# Swapping side chains on a nanobody against adenosylcobinamide kinase

The target is adenosylcobinamide kinase from Facklamia: MGEIIYYTGGAKSGKSRLAQEEIYIRKHQQVAYIATQANEFLDPEIERSIEKHRLSRPSHWHTYEQAQKLDQLIKKISEDYQCVLVDCMTVWLTNLLFDSWQNLADHQEVSFDQCVNNLTGVEIQKAEEYVMQELRLFLKEAKEAKTDFIIVSNELGLGLVPEYKFSRIFRNIHGLMNQELAKQANQVYWVVSGIAVKIK

The starting nanobody, numbered sequentially like the target: EVQLLESGGGLVQPGGSLRLSCAASGRDFFSLLMAWFRQAPGKERELVSEIFFYAGTDYADSVKGRFTISRDNSKNTLYLQMNSLKPEDTAVYYCNALVLTSGDSNYYWGQGTLVTVSS

Predicted starting complex, target first:
């Protein structure tokens, strides 16, 4: 049975670099990298950022670009690798929220703008439940795999956040996601100023 | 590194209009949340308006119906259309963005642009 190792930290903490260094410490050779950046529902200018991150990785790692359905991807590929690095779950969360509200807008036959500006508390709670269900499916598959998983997310709760409705919605769901990641992981590292502090 | 640069401030008479712009430069980014803040002399900085993704907008009560926030993603630019300006809108206006990339998420602030509303 493989391990789940979770790295979290604030902006410019070095968490992605330290997560990648963990792979070298464990001497893994067959590595899959899951880049969670989605292009189909988000700003098309993101593609340059995705390419910059791809070029920063060791070229021998196999890269998978997957915005959603992480459980299905890892079920399909995990047996081929000693380690899977998922970077990053914060970006993954934005993909799911966009998908959830785009689907709602389509069902209501209104624009995305009109849908999002009229979200009710119930619709927000359903988006949260959707995210948490998808997260638990992913973590269940990761726990059942023989492969090691290294998972990265951000710690947004320690920074300044605008106080209006949408920033609060995102912060709350993001916090629940990070709590579940930490709960299900075998090891948890908090990264601060380029140093990983083991907290679980 | 993302840099935010505000422009479009100036002196305007009460009842007038201005359009503020915030251009983003540096690496390409996705901004989950962008916002305008303002700080009047002797006051604390206050949130004026926010836009979530490209659509979810919210406003301070004092500017509702007069100010409109928007984004142009093709130009990486945030806008604030300010109509029916009042002397109490006099402040330095700041652009703010929460930028998400793999492995790096941060809040960025612009330097500010001054808006003066007076006779």

Every structure and binding effect here is a computed prediction, not a measurement.

## S102D

In the binder's CDR3, S102 rests against target H53. Is S102D a gain or a loss for binding? The prediction is a loss, so the starting design remains the template, our best so far. D102 leaves H53 and only grazes target S16 and D87, where its negative charge may be unwelcome in this pose.

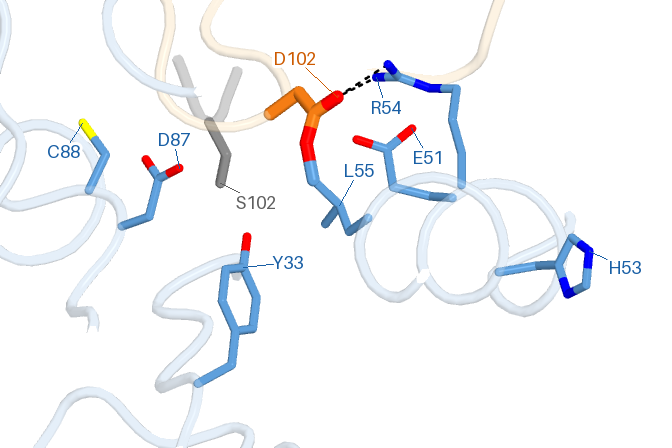
S102D, with the old side chain gray, the new one orange and target residues, including H53, R54 and D87, blue. These views use one predicted model apiece and draw its polar contacts as dashes; the text follows the consensus of the predictions, so the two can differ.

## F52I

F52 in CDR2 sits against the target's aromatic W101, F166 and F170. Does F52I improve, impair or maintain binding? It likely impairs it badly, and is dropped. The variant has no reliable pose to inspect. Perhaps this template needs the broad ring to reach all three partners.

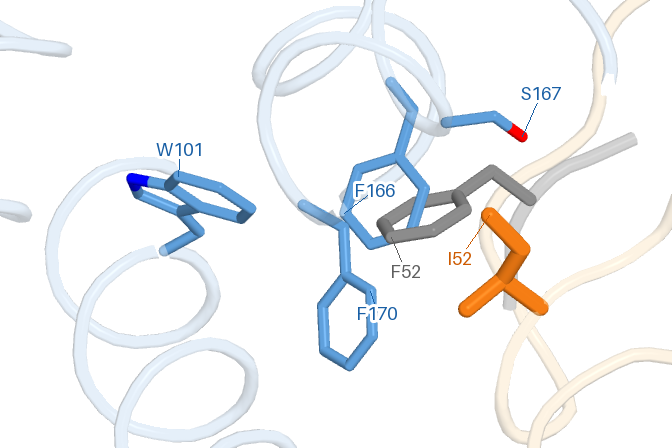
F52I beside target W101, F166 and F170.

## A55R and S105P

A55 in CDR2 touches target F112 and D113, and its backbone hydrogen-bonds to N117. S105 in CDR3 hydrogen-bonds to target N154. Would you label A55R with S105P a gain, a loss or neutral? A large predicted loss, with no trustworthy pose, so the template stays. Arginine could crowd a small site and proline could distort the loop, but their effects can't be separated.

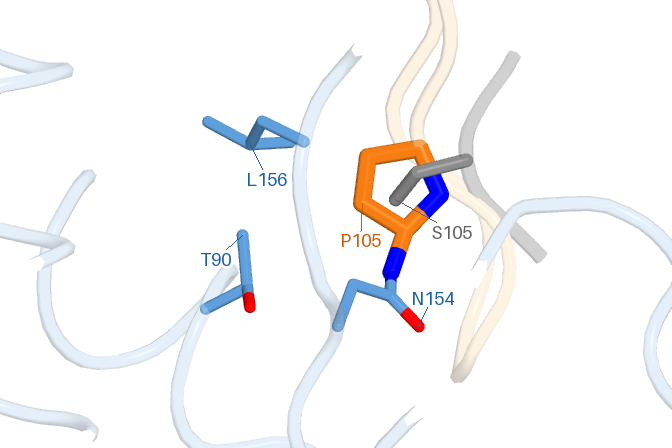
S105P beside target T90, N154 and L156.

## Y107N

Y107 in CDR3 lies against target V161 and P162. If a colleague asked whether Y107N binds more poorly or more strongly than the template, what would you say? More poorly, by prediction, so tyrosine stays. N107 just brushes target L160, and binder L47, D58 and A60 lose contacts with target Y164. A short polar amide is probably a poor cover for this nonpolar stretch of loop.

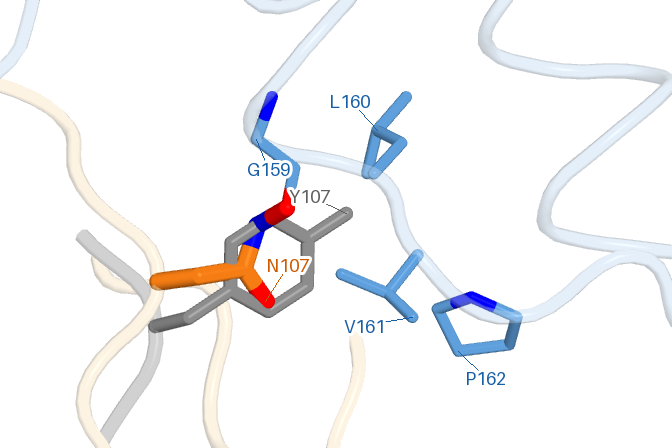
Y107N beside target L160, V161 and P162.

## L98G and Y108R

In CDR3, L98 meets target L156, while Y108 only skims target K12. How would you characterise L98G with Y108R? The predicted effect is very unfavourable, no convincing pose emerges, and neither swap is kept. Glycine removes a hydrophobic contact and arginine may put positive charge near a lysine, so either could be responsible.

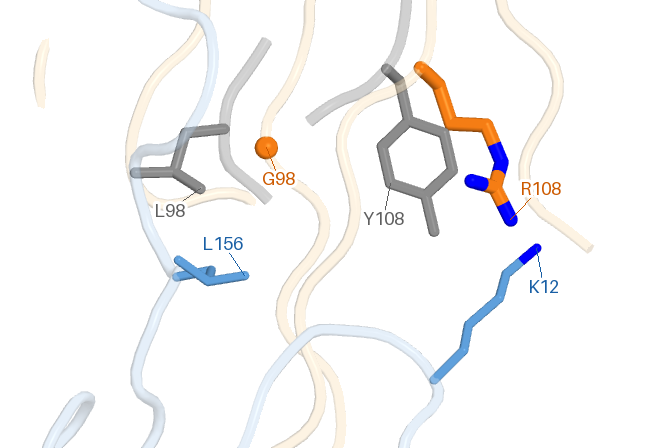
Y108R and L98G beside target K12 and L156.

## S105A

S105A removes the CDR3 hydroxyl from a residue that hydrogen-bonds to target N154. Is binding increased, decreased or unchanged? It is predicted to increase, and this variant becomes the template.

A105 nestles against target N154 and L156, and the pose shifts. Binder L33, A35 and F37 gain contacts with target Y164, while binder L47 loses its backbone hydrogen bond there. Binder L33 also leaves target P162, and F52 leaves target F170. A methyl group may suit the leucine's surface better than a hydroxyl does, though the benefit could come from the wider rearrangement.

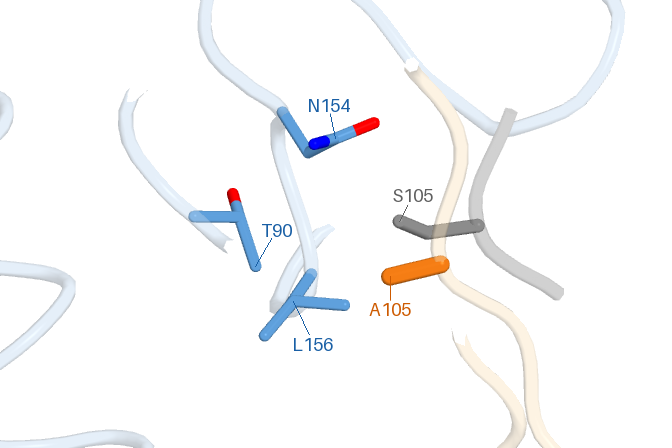
S105A beside target T90, N154 and L156.

## F30D and L33I

In CDR1, F30 now touches target L42, and L33 touches target Y164, F166 and S167. Do F30D and L33I add up to a gain or a loss? Seemingly a heavy loss in predicted binding, and both are discarded. I33 keeps the same partners, while D30 meets target I46 and comes close to target D43. Repulsion between the aspartates is a plausible cause, but isoleucine may contribute.

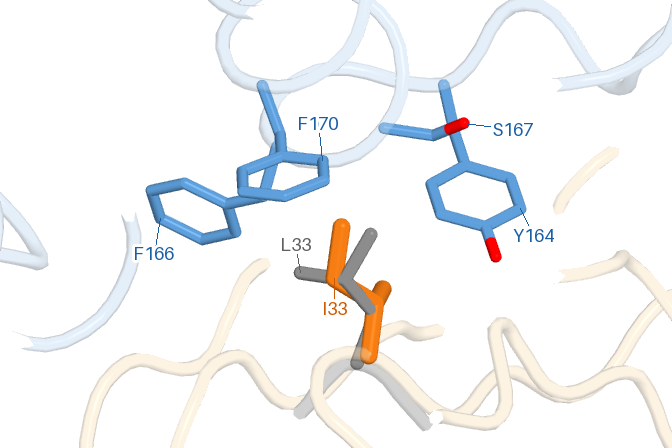
L33I beside target Y164, F166, S167 and F170.

## T57S and D58S

In CDR2, the backbone of T57 hydrogen-bonds to target N117, and D58 lightly touches target K165. Will T57S with D58S improve, impair or maintain binding? It is expected to impair it, leaving the template unchanged. S57 adds hydrogen bonds to target D113, but S58 makes only glancing contacts and binder L33 loses target Y164. The new bonds may not repay the lost packing and the missing negative charge near K165.

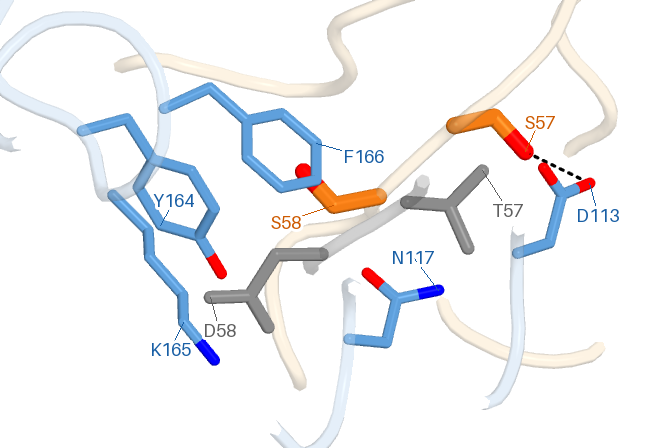
T57S and D58S beside target D113, N117, Y164 and K165.

## G56W

G56 in CDR2 just grazes target D113, V116, N117 and F166. Is G56W a gain, a loss or neutral? A large computed loss, so glycine stays. W56 does settle against target V116 and F166, and binder F52 regains target F170, although L33 loses target S167. The contacts don't explain so large a drop. The loop may need a backbone shape that glycine adopts most easily.

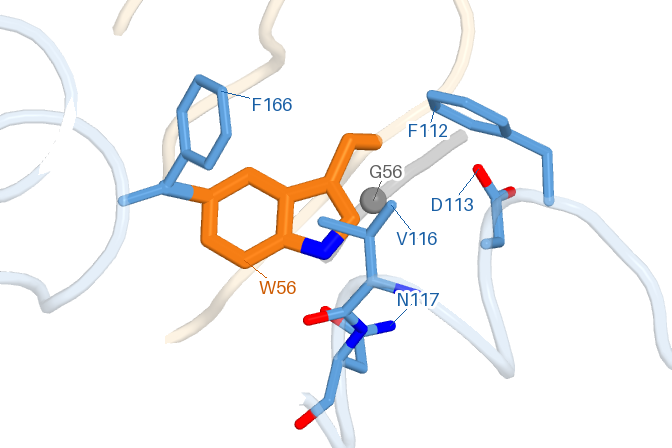
G56W beside target D113, V116, N117 and F166.

## E50T and F53A

Binder E50 lies against target Y164 and F166 and hydrogen-bonds to the backbone of K165 and F166. Its CDR2 neighbour F53 touches target L42, T94, F98, W101 and F112. Would you tell a colleague to expect weaker or stronger binding from E50T with F53A? Far weaker is the prediction, and the pair is dropped.

The pose shifts: T50 hydrogen-bonds to target D113 instead, and A53 finds no lasting partner. A new salt bridge from binder R45 to target E163 apparently can't make up for shrinking a polar anchor and a hydrophobic one together.

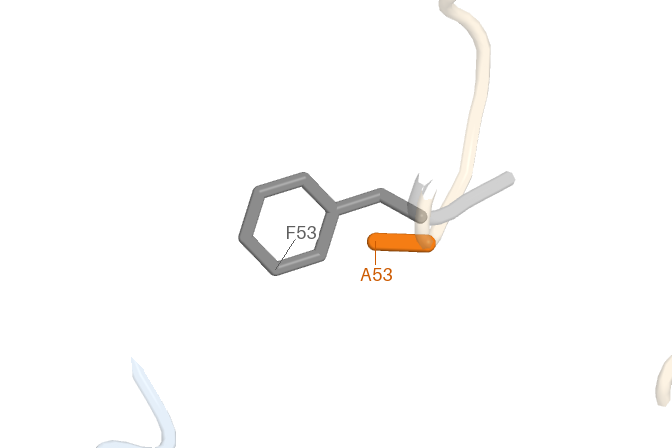
F53A, with the old binder laid onto the new pose and no target residue close enough to draw.

## F52I and S102D

In the S105A template, F52 touches target W101 and F166, and S102 has no consistent partner. What is the effect of combining F52I and S102D here? It is favourable: predicted binding improves, and both swaps join the template.

I52 keeps both aromatic partners, and D102 brushes target R54 and L55. Binder F30 and F53 gain target F41, and F53 also trades L42 and T94 for L97. Each swap hurt the starting design, so context matters. With the contacts to target F170 and H53 already gone, there may be less to lose, and R54 may welcome a nearby acid. Neither swap can take the credit alone.

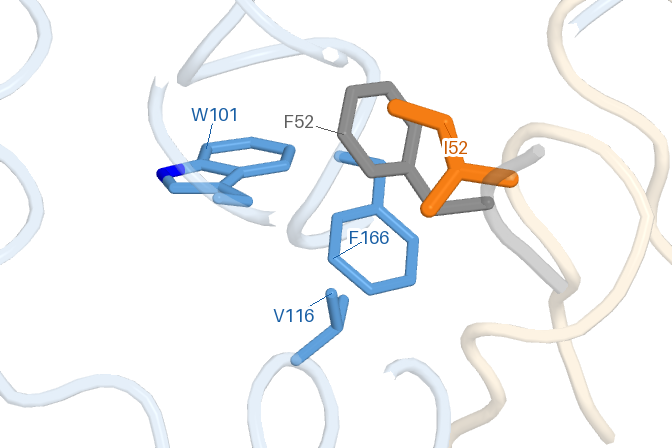
F52I beside target W101, V116 and F166.

## I52L and L98F

I52 in CDR2 contacts target W101 and F166, and L98 in CDR3 now contacts target F170. With I52L and L98F, is binding increased, decreased or unchanged? Sharply decreased in the prediction, so neither is kept. F98 reaches both L156 and F170 on the target, but L52 loses W101. In CDR1, F30 loses target F41 and L42, and L32 loses F170. The reshaped side chains may be nudging their neighbours out of place.

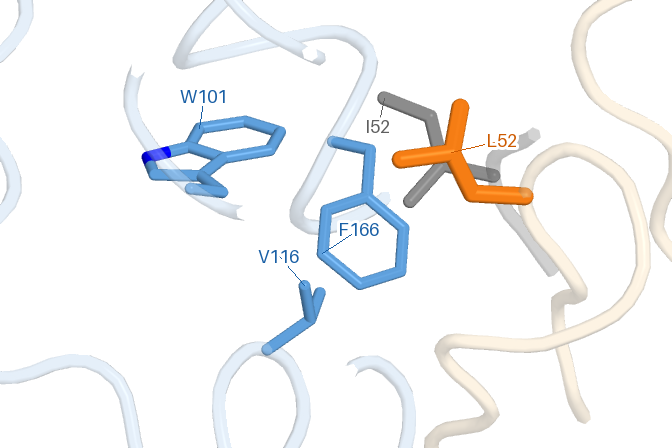
I52L beside target W101, V116 and F166.

## F53Y and A105T

Binder F53 sits among target F41, L97, F98, W101 and F112. Binder A105 touches target L156 and hydrogen-bonds to N154 through its backbone. Are F53Y and A105T a gain or a loss? Seemingly a major loss: the prediction finds no dependable pose, and the template stands. Both swaps add bulk and a hydroxyl beside nonpolar surfaces, and either site might lack the room.

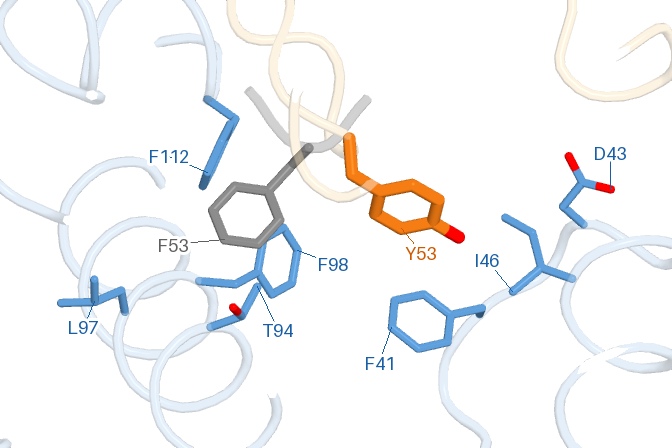
F53Y beside target F41, L97, F98 and F112.

## L33I

L33 in CDR1 touches target Y164, F166 and S167. Does L33I by itself improve, impair or maintain binding? It likely impairs it, so leucine stays. I33 retains only F166, and binder D58 loses its salt bridge to target K165. Branching closer to the backbone probably fits this loop less well. The drop is milder than with F30D alongside, which hints that the aspartate cost something too, though the templates differ.

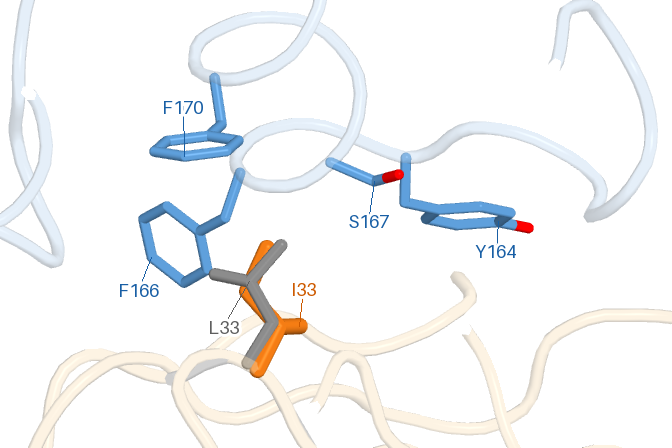
L33I beside target Y164, F166, S167 and F170.

## D28N and T57I

D28 in CDR1 skims target S49 and I50. T57 in CDR2 hydrogen-bonds to target D113 and N117 through its backbone, with a further bond to N117. Is D28N with T57I a gain, a loss or neutral? A large predicted loss, and it is set aside. N28 settles against S49, but I57 keeps only the backbone bond to N117, and binder L33 and A35 lose target Y164. Removing threonine's hydroxyl may loosen this region, though D28N can't be cleared.

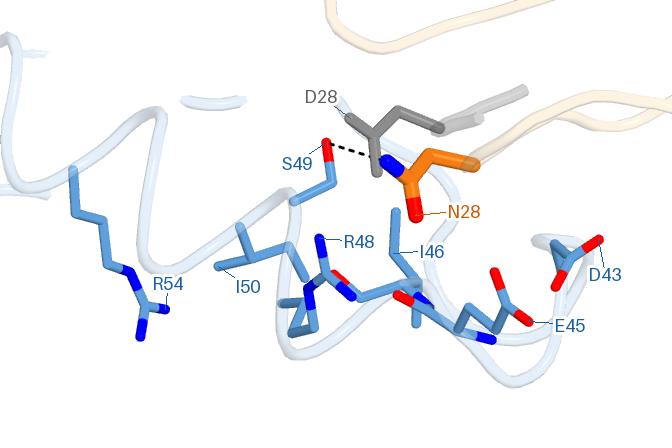
D28N beside target I46, S49, I50 and R54.

## D28E and D104G

Binder D28 has only those faint contacts with target S49 and I50. D104 in CDR3 touches target A11, hydrogen-bonds to the K12 backbone and forms a salt bridge with K15. Should a colleague expect D28E with D104G to bind more poorly or more strongly? Much more poorly, by prediction, with no credible pose, so the template is retained. Losing the carboxylate at 104 is the likelier cause, but it isn't tested alone.

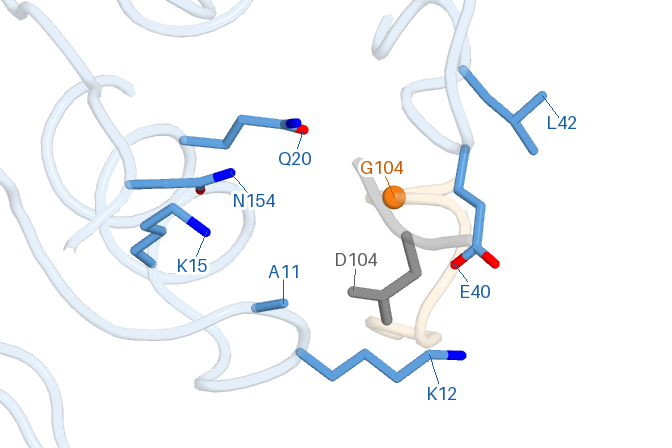
D104G beside target A11, K12 and K15.

## F30K and Y107G

F30 in CDR1 rests on target F41, L42 and I50, and Y107 in CDR3 on target V161, P162 and S167. How would you describe the effect of F30K with Y107G? Strongly unfavourable for predicted binding, and both are dropped. No pose is reliable, but removing two rings from largely nonpolar patches plausibly costs a lot of packing.

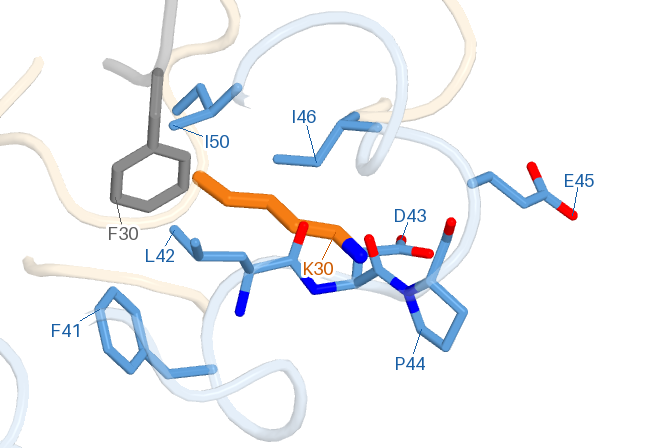
F30K near target F41, L42 and I50, with the variant laid onto the earlier design's pose.

## The resulting design

The best design carries F52I, S102D and S105A. It is predicted to bind far better than the start, with moderate confidence in its interface.

Its sequence: EVQLLESGGGLVQPGGSLRLSCAASGRDFFSLLMAWFRQAPGKERELVSEIIFYAGTDYADSVKGRFTISRDNSKNTLYLQMNSLKPEDTAVYYCNALVLTDGDANYYWGQGTLVTVSS

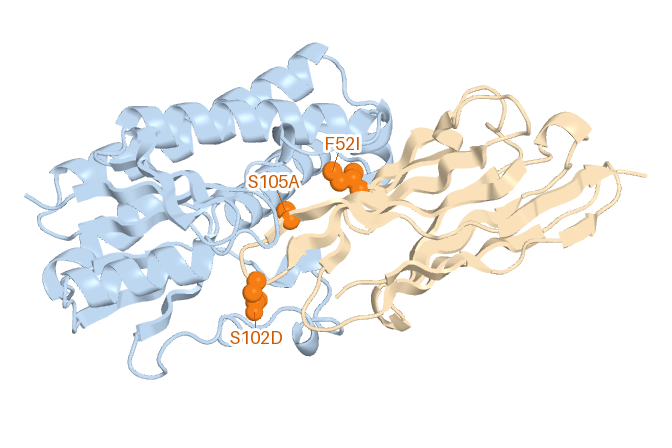
The final complex, with the target pale blue, the binder pale orange and the changed side chains as orange spheres.

## What this target wants

The predictions favor hydrophobic cover for the target's aromatic residues. Binder F53 sits among target F41, L97, F98, W101 and F112, flanked by F30 and I52, while L32 and L98 meet target F170. Along the target loop from V161 to Y164, binder L33, A35, F37, L47 and Y107 supply the packing. Single swaps support leucine over isoleucine at 33 and tyrosine over asparagine at 107.

The modelled polar anchors are binder E50 at the backbone of target K165 and F166, T57 at D113 and N117, D58 at K165, and D104 at K12 and K15. These were only changed in pairs, so their individual worth is uncertain. Small residues are favored at binder 56 and 105, glycine and alanine respectively. I52 and D102 help only as tested together on the A105 template.

The predictions argue against bulk at 56 and, less directly, against charge at 30, shrinking or hydroxylating F53, and stripping the polar anchors. Added contacts are no guarantee of a gain, and a swap that hurts in one pose can deserve another try in the next.